# Side-chain requirements for a nanobody against carbamoyl-phosphate synthase

A protein surface made of strands and loops sets a binder two chemical tasks: covering exposed nonpolar groups, and finding partners for the polar groups that lose water in the process. The site considered here, on the glutamine amidotransferase type-1 domain of human mitochondrial carbamoyl-phosphate synthase, poses both, with aliphatic side chains lying among lysines, amides and accessible backbone. The binder is a 122-residue nanobody. All structures and outcomes are computational, each verdict resting on a predicted complex and not on an assay.

Target sequence: KVVAVDCGIKNNVIRLLVKRGAEVHLVPWNHDFTKMEYDGILIAGGPGNPALAEPLIQNVRKILESDRKEPLFGISTGNLITGLAAGAKTYKMSMANRGQNQPVLNITNKQAFITAQNHGYALDNTLPAGWKPLFVNVNDQTNEGIMHESKPFFAVQFHPEVTPGPIDTEYLFDSFFSLIKKGKAT

Starting nanobody: QWQLVESGGGLVQAGGSLRLSCTASGFTISGLLLGWYRQTAGNEREWVAAILDEDTILYADSVKGRFTISRDNAKNTVYLQMNSLKPEDTAVYYCAAIDVNGRDPNRITTYWGQGTPVTVSS

A model of the two together, with the target as the first chain:
């Protein structure tokens, strides 16, 4: 069971979840999902100023600050919301990243990807304690993802459901499901 | 005190070649993401090439097949070999070192050089 929080979620995100066997429960961005039972939560959306979604930030913060251990995966707007909920700052970019040619590096495994992106805001490159950068944009050095040091929470700024380059980023969905399976076994 | 110093820029005719060097002092480049960027007057700095290791090398579409980035960790130096130069390659070229795993794991830090001008005449 996966709760998908709709901040402008793309249909292919839902397809990738269902393909991997998820029972997807789609909820509006302002829904109070903090009391729902789920095996994982995904927050996905499109462009815009994430600071304007205060109820969503507060609900995600409740999850991050609670004893809950179910995996959390943020996509695009979800990266910004998760970061804000964790105490990070956002800023409006002088040049928005909109296109299918954005090179990013996965900091943890040193693998590079060409990605599709559509965002005008970015997380500050300094993250709060307990969080570290997961991806960086090679073009402009902006944050492209975050991860919690010990909890199964991570997010990406690009759209992993789109594969403009030779190497796809769909493995991030497999990573999310692997964390869900690990959490259910304990 | 850290420093990145570019060298090798200059004036060259279209179709010619230049090799840029960037040497770090005050820190080691080993393990860092290294890149070359360029800027023309009135425009934002644009990415040209990046290298992390021999298996992770990236090029902007505009330079693929003409430019080659390399690194020599023993000399603390990153290189950009520029072949088949075109007038549109005219720019100030900057090297950068991006530390994603430095002393502060919660942040990304970018070190910039001062730039070396390259002029490609027709």
């Amino acid at each position: 069971k996966v709760v998908a929080v709709d901040c402008g979620i793309k249909n292919n995100v839902i397809r990738l979840l269902v393909k991997r066997g998820a029972e997807v429960h789609l909820v509006p961005w302002n829904h109070d999902f903090t009391k729902m039972e789920y095996d994982g939560i995904l927050i996905a959306g499109g462009p815009g100023n994430p600071a304007l979604a205060e109820p969503l930030i507060q609900n995600v913060r409740k999850i991050l600050e609670s004893d809950r251990k179910e995996p959390l995966f943020g996509i695009s707007t979800g990266n910004l919301i998760t970061g804000l909920a964790a105490g990070a700052k956002t800023y409006k970019m002088s040049m928005a990243n909109r296109g299918q040619n954005q090179p990013v590096l996965n900091i943890t495994n040193k693998q590079a990807f060409i990605t599709a992106q559509n965002h005008g805001y970015a997380l500050d490159n300094t993250l709060p304690a307990g969080w570290k950068p997961l991806f960086v944009n090679v073009n402009d050095q902006t944050n492209e993802g975050i991860m919690h040091e010990s909890k199964p929470f991570f997010a990406v700024q690009f759209h992993p459901e789109v594969t403009p380059g030779p190497i796809d980023t769909e493995y991030l969905f497999d990573s999310f499901f692997s964390l869900i399976k690990k959490g259910k076994a304990t | 005190q850290w420093q990145l110093v570019e060298s090798g820029g200059g004036l060259v005719q279209a179709g010619g070649s230049l090799r840029l060097s960037c040497t770090a002092s005050g820190f080691t480049i080993s393990g860092l993401l290294l890149g070359w960027y360029r800027q023309t007057a009135g425009n934002e700095r644009e990415w040209v090439a990046a290298i992390l290791d021999e298996d992770t090398i990236l090029y902007a579409d505009s330079v693929k097949g003409r430019f080659t980035i390399s690194r020599d960790n023993a000399k603390n130096t990153v290189y950009l070999q520029m072949n088949s130069l075109k007038p549109e390659d005219t720019a100030v070229y900057y090297c950068a070192a991006i530390d994603v795993n430095g002393r502060d794991p919660n942040r990304i830090t970018t070190y910039w050089g001062q730039g070396t001008p390259v002029t490609v005449s027709s």

Numbering is sequential along each chain and follows no antibody scheme. Residues belong to the binder unless identified as the target's. Each variant is built on, and compared with, the best design so far, called the reference.

## CDR2 and the start of CDR3

The first substitution is Leu52Glu, at a CDR2 leucine that rests against target Leu105 and Lys110. Predicted affinity declines steeply from the reference. The binder can no longer be placed with confidence, so its new contacts cannot be interpreted. A plausible cause is the cost of putting a carboxylate against nonpolar surface, even with a lysine nearby.

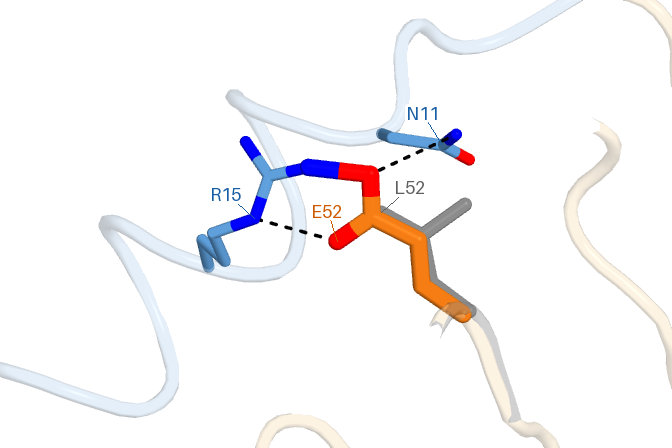
Leu52Glu near target Asn11 and Arg15, with the old binder laid onto the new pose, the old side chain gray, the new one orange and target residues blue. The close-ups each come from a single predicted structure, whose polar contacts are dashed; the description keeps to bonds found in a majority of the models.

Leu52Phe + Val100Leu + Asn101Met changes the same leucine and two CDR3 residues: Val100, which lies against target Ile107, and Asn101, which grazes target Ile107 and Lys110. According to the structural model, the combination decreases binding. Phe52 keeps target Lys110 but loses Leu105, Leu100 additionally reaches target Lys110 and Val136, and Met101 meets target Ile107 and Lys132. Thr110 leaves target Gln141. The added packing apparently does not repay the losses, though no single substitution can be blamed.

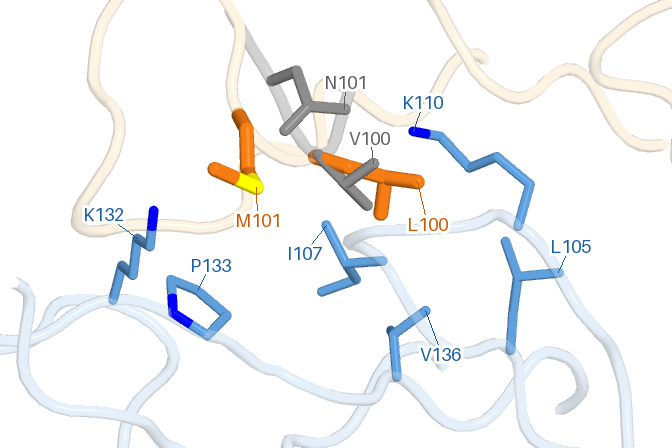
Val100Leu and Asn101Met with target Ile107, Lys110, Lys132 and Val136.

Val100Leu alone enlarges the side chain facing target Ile107. The computed verdict is neutral for binding. Leucine adds target Val136 while Thr110 again leaves target Gln141, possibly an even exchange. The preceding decline therefore probably involves position 52 or 101.

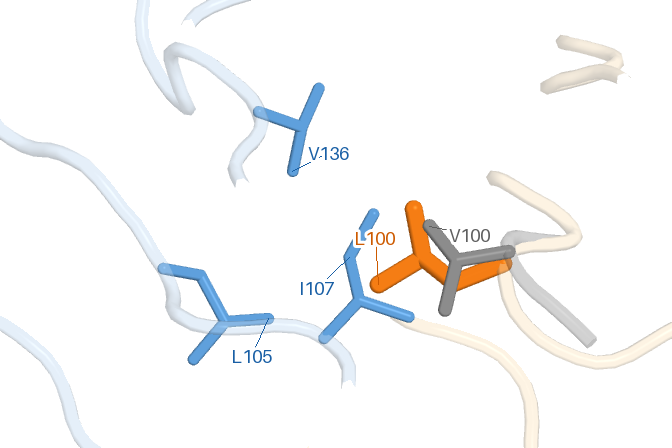
Val100Leu with target Leu105, Ile107 and Val136.

Ser30Asp + Leu32Met + Leu58Met alters two CDR1 residues without persistent target contacts and a CDR2 leucine that covers target Ala112 and Val138. After these substitutions, the binder is predicted to hold the target more tightly, and the variant becomes the reference. Met58 covers the same residues, while Asp30 and Met32 remain unengaged, so the contacts do not explain the gain.

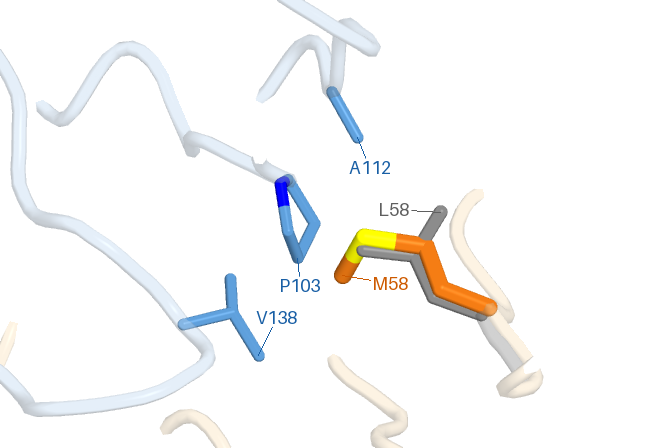
Leu58Met with target Pro103, Ala112 and Val138.

## CDR3 and the loop around target Leu127

In Val100Leu + Asn101Gly + Asp104Asn + Asn106Arg, the most engaged outgoing residue is Asn106, which pairs its backbone with target Leu127 and hydrogen-bonds to the backbone of target Pro128 and Trp131. Val100 here touches target Leu105 and Ile107, Asn101 grazes target Lys110, and Asp104 has no regular partner. Predicted affinity improves on the reference, and all four substitutions are carried forward. Arg106 keeps the backbone pairing, bonds additionally to the backbone of target Leu127, and lies along target Leu127, Pro128 and Ala129. Leu100 touches target Ile107, while Gly101 and Asn104 make no lasting contact. Arginine's long stem and polar tip may suit this loop, although its contribution is not isolated.

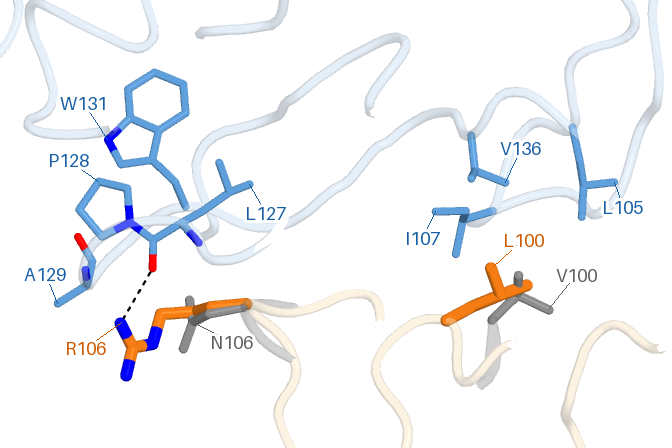
Asn106Arg and Val100Leu with target Ile107, Leu127, Pro128, Ala129 and Trp131.

Leu100Val + Gly101Ala + Arg106Asn reverts the residues facing target Ile107 and the Leu127 loop, and adds a methyl group to the unengaged glycine. In the structural model, binding decreases. Val100 still meets target Ile107, which Ala101 brushes. Asn106 retains the hydrogen bonds to target Leu127 but does not cover target Pro128 or Ala129, consistent with a benefit from arginine's reach.

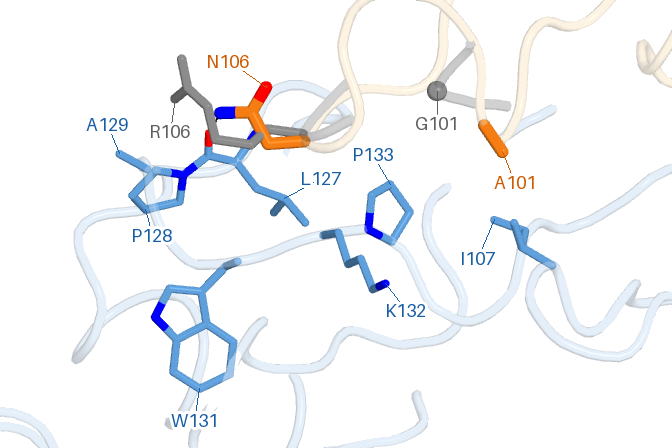
Arg106Asn and Gly101Ala with target Ile107, Leu127, Pro128 and Ala129.

## The strand surface around target Lys110

Leu52Phe now appears alone, replacing the leucine against target Leu105 and Lys110. The change is computed to be slightly stabilizing and enters the reference. Phe52 touches only target Lys110, which Leu100 now also reaches. The two may jointly cover the lysine's aliphatic stem, offsetting the loss of target Leu105.

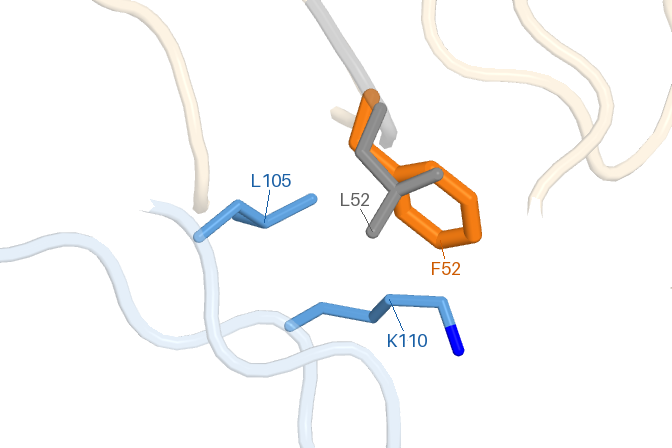
Leu52Phe with target Leu105 and Lys110.

Phe52Leu + Met58Leu + Pro105Arg changes the residue on target Lys110, the one on target Ala112 and Val138, and a CDR3 proline that skims target Lys132 and Pro133. The binder is then expected to hold on far more loosely than the reference does. Both leucines keep their predecessors' partners, but Arg105 presses a positive charge against target Lys132. Thr56 loses its hydrogen bond and Arg106 its packing against target Leu127, while new polar contacts include a salt bridge from Asp53 to target Lys110. Charge repulsion and the loss of proline's rigidity are both plausible causes.

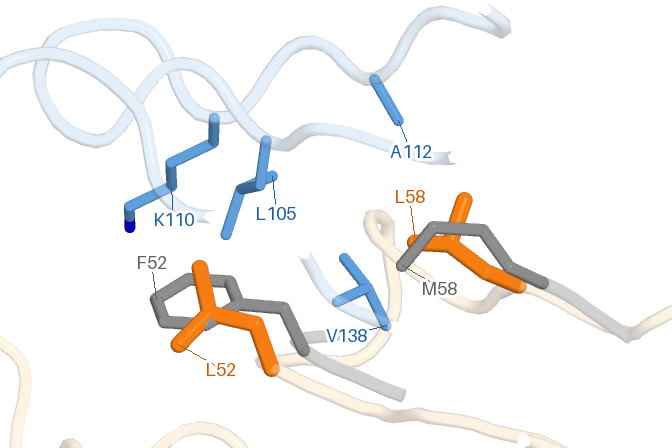
Met58Leu and Phe52Leu with target Leu105, Lys110, Ala112 and Val138.

Thr28Ser + Phe52Leu + Gly102Lys removes the ring from target Lys110 and alters two positions without stable contacts. Predicted affinity shows no real departure from the reference, which is retained. Leu52 still meets target Lys110, and Ser28 and Lys102 find no partner, suggesting that leucine serves nearly as well as phenylalanine.

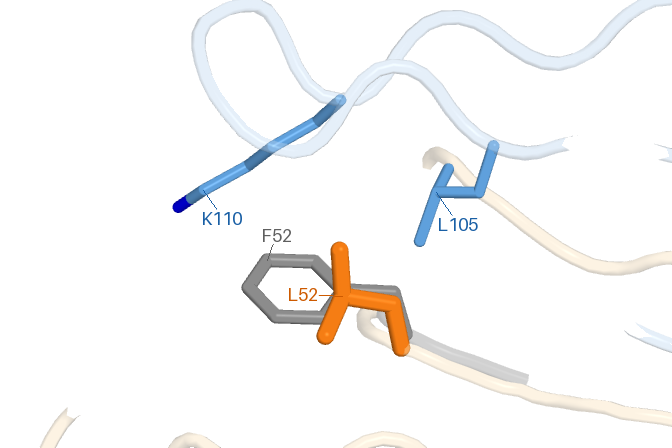
Phe52Leu with target Leu105 and Lys110.

Thr56Ile replaces a CDR2 threonine that hydrogen-bonds to the backbone of target Lys110. According to the model, the substitution decreases binding. Isoleucine only brushes target Leu105, Lys110 and Ala112, and among several neighbouring shifts Met58 leaves target Ala112. Because isoleucine keeps threonine's branching but lacks its hydroxyl, the missing hydrogen bond is the likely cause.

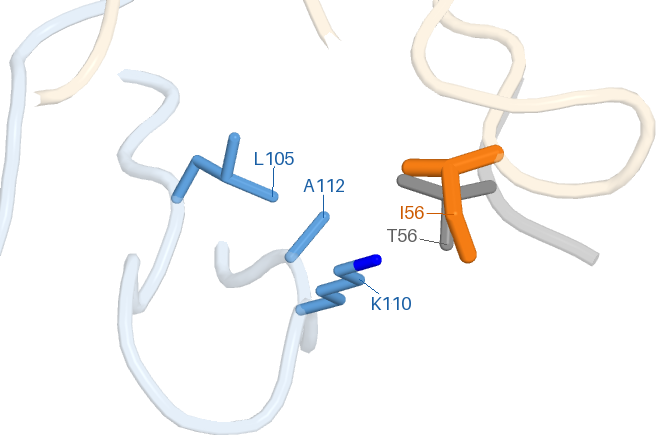
Thr56Ile with target Leu105, Lys110 and Ala112.

Met32Phe + Met58Leu + Ile98Phe changes an unengaged CDR1 residue, the methionine over target Ala112 and Val138, and an isoleucine against target Gln141. The predicted verdict is strongly destabilizing. Phe32 stays unengaged and Phe98 keeps target Gln141, but Leu58 loses target Val138. Further along, Leu100 leaves target Ile107, and Ile108 loses its backbone pairing with target Asn125. The added aromatic bulk may displace CDR3.

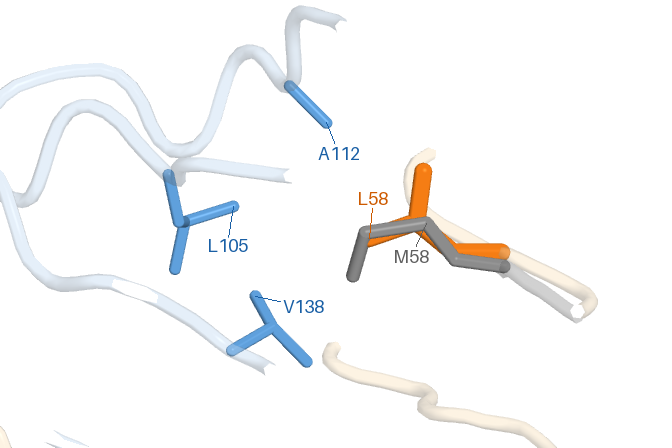
Met58Leu with target Leu105, Ala112 and Val138.

## Contacts along CDR2 and the end of CDR3

Arg106Lys + Arg107Tyr + Ile108Leu rewrites the segment along the target loop. Arg106 engages target Leu127 and Ala129, Arg107 lies on target Thr126, and Ile108 sits among target Ile107, Asn125, Pro133 and Val136. After these changes, the modelled binder holds the target far more loosely. Lys106 turns to the backbone of target Trp131 and forms a salt bridge with target Glu149, Tyr107 covers target Asn125 and Thr126, and Leu108 keeps isoleucine's packing partners. The backbone pairings with target Leu127 and Asn125 are gone, however, and the salt bridge appears to be a poor replacement.

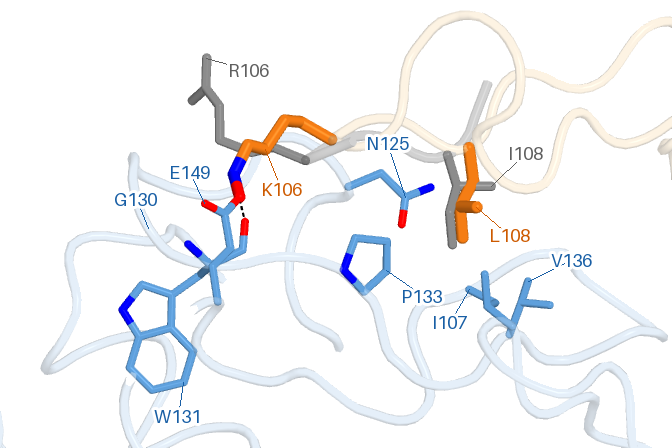
Arg106Lys and Ile108Leu with target Asn125, Trp131, Pro133, Val136 and Glu149.

Thr56Ala truncates the side chain bonded to the backbone of target Lys110. Computed affinity declines from the reference. Alanine makes only glancing contact with that lysine and no hydrogen bond. Since a larger and a smaller nonpolar residue both fall short, the hydroxyl probably matters more than size.

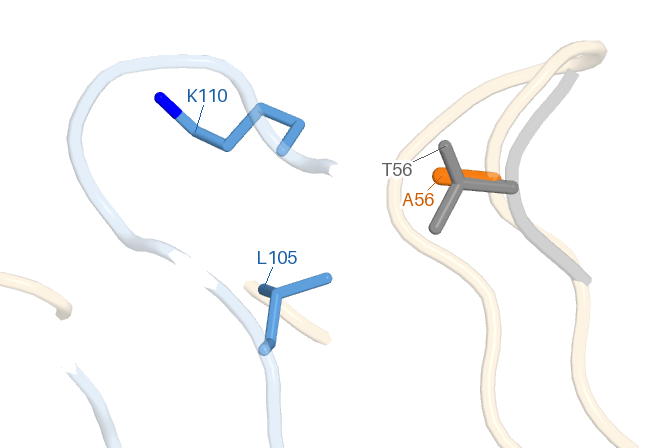
Thr56Ala with target Leu105 and Lys110.

Asp55Glu lengthens an acidic CDR2 residue that has no consistent target partner. The structural model indicates that binding is essentially unaffected, and the reference stands. Glutamate is likewise unengaged and preserves the charge, which probably explains the tolerance.

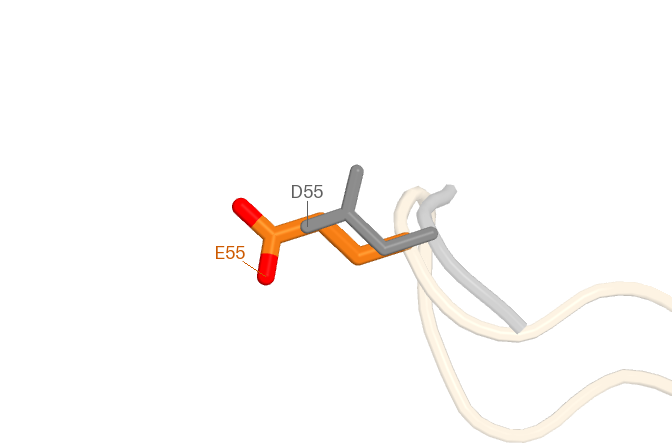
Asp55Glu, with no target residue close enough to be drawn.

Phe52Leu + Met58Leu + Arg103Lys revisits the residues over target Lys110, Ala112 and Val138, and changes an arginine without lasting contacts. The computed effect is neutral, and the variant is not retained. Leu52 covers target Leu105 and Lys110, Leu58 keeps methionine's partners, and Lys103 remains free. Tolerance of these two leucines points to Pro105Arg as the main liability when it accompanies them in the earlier variant.

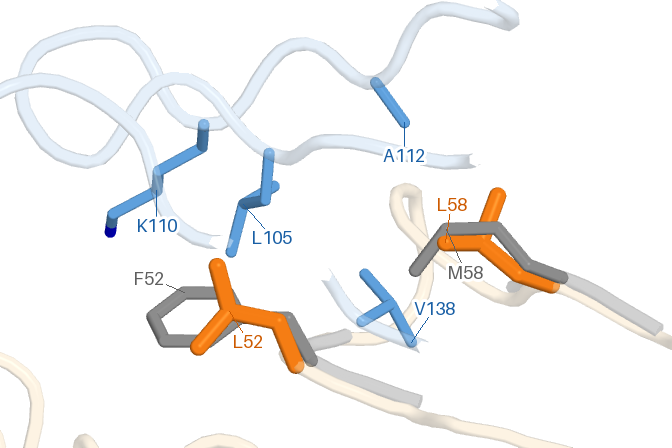
Met58Leu and Phe52Leu with target Leu105, Lys110, Ala112 and Val138.

Thr56Phe + Pro105Leu + Arg107Thr replaces the threonine bonded to target Lys110, the proline beside target Lys132 and Pro133, and the arginine on target Thr126. The binder's predicted hold is far looser than that of the reference. No reliable arrangement of the complex emerges, so contacts offer no explanation, although losing both the hydroxyl and the proline constraint could contribute.

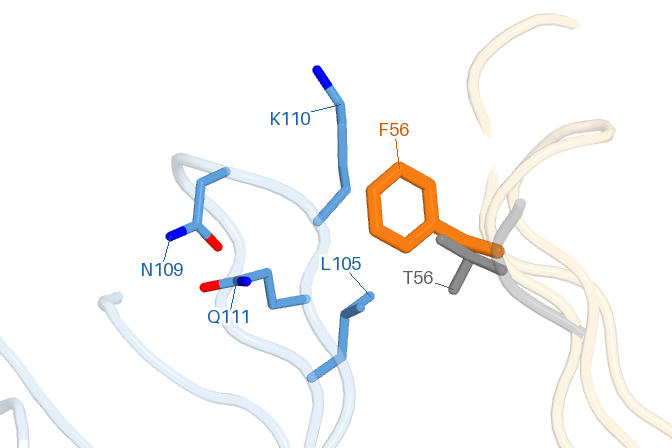
Thr56Phe with target Leu105, Asn109, Lys110 and Gln111.

Met32Phe + Phe52Leu + Leu100Val + Asn104Asp alters two unengaged positions along with Phe52, on target Lys110, and Leu100, on target Ile107 and Lys110. Predicted affinity falls below the reference. Leu52 touches target Leu105 and Lys110, Val100 keeps only target Ile107, and Phe32 and Asp104 remain unengaged. Arg106 loses target Ala129 and its additional bond to target Leu127, suggesting an indirect effect on CDR3 that cannot be assigned to one substitution.

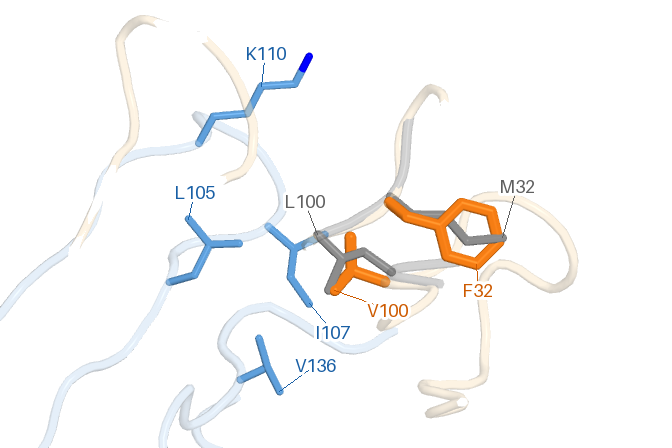
Leu100Val and Met32Phe with target Leu105, Ile107, Lys110 and Val136.

Pro105Asp + Arg106Gln + Arg107Asn replaces the proline near target Lys132 and Pro133 and both arginines along target Thr126, Leu127 and Ala129. According to the model, binding decreases greatly. Gln106 and Asn107 hydrogen-bond to target Leu127 and Thr126 respectively, but Asp105 approaches the like-charged target Glu149, and the backbone pairings at positions 106 and 108 disappear. Repulsion and a shifted loop probably outweigh the side-chain bonds.

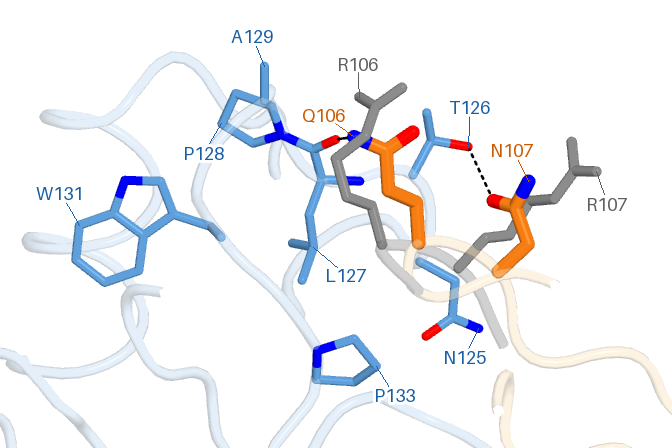
Arg106Gln and Arg107Asn with target Asn125, Thr126, Leu127 and Ala129.

Ile108Asn changes only the residue that sits among target Ile107, Pro133 and Val136 and pairs with the backbone of target Asn125. The computed verdict is strongly destabilizing. Asparagine scarcely reaches these partners, and the pairing is lost. A polar amide seems poorly suited to this patch, where nonpolar packing may also help to position the main chain.

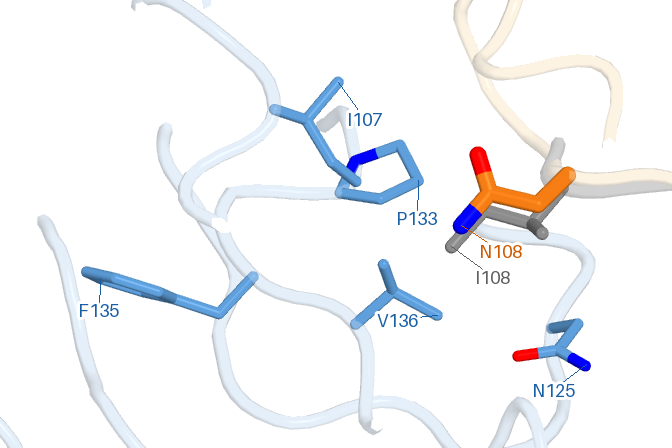
Ile108Asn with target Ile107, Asn125, Pro133, Phe135 and Val136.

## The interface as a whole

The best design carries Ser30Asp + Leu32Met + Leu52Phe + Leu58Met + Val100Leu + Asn101Gly + Asp104Asn + Asn106Arg. Its predicted binding is far better than that of the starting nanobody, with moderate confidence in the modelled interface.

Final sequence: QWQLVESGGGLVQAGGSLRLSCTASGFTIDGMLLGWYRQTAGNEREWVAAIFDEDTIMYADSVKGRFTISRDNAKNTVYLQMNSLKPEDTAVYYCAAIDLGGRNPRRITTYWGQGTPVTVSS

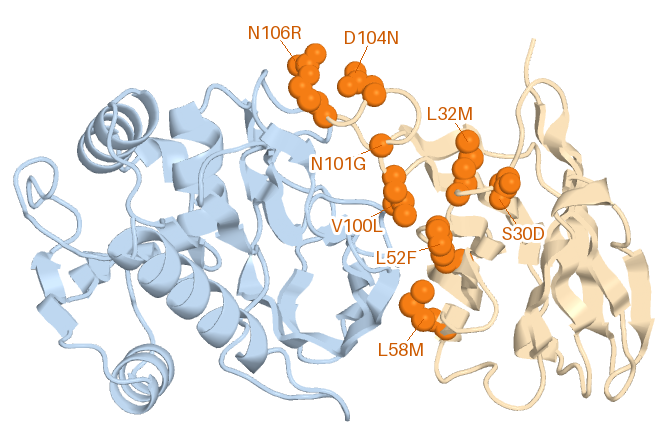
The final complex, with the target pale blue, the binder pale orange and side chains that differ from the start as orange spheres.

The predictions favor a CDR3 whose backbone pairs with target Asn125 and Leu127, with isoleucine at 108 on the nonpolar patch and arginine at 106 along the target loop. Pro105 and Arg107 are best retained, although they, like position 106, are varied only in combinations. In CDR2, the predictions favor threonine at 56 for its bond to the backbone of target Lys110, phenylalanine or leucine at 52, and methionine or leucine at 58. An aliphatic residue at 100 covers target Ile107. Leu33 on target Leu105, and framework Tyr37 and Trp47 around target Val138, also form part of the interface but remain untested.

The predictions disfavor glutamate at 52, nonpolar replacements at 56 and asparagine at 108. With less certainty, they also disfavor either charge at 105, where target Lys132 and Glu149 are both within reach, and aromatic bulk at 32 or 98. Variants that gain a salt bridge while losing hydrogen bonds to the target backbone are all predicted to bind less well, so preserving those bonds takes priority.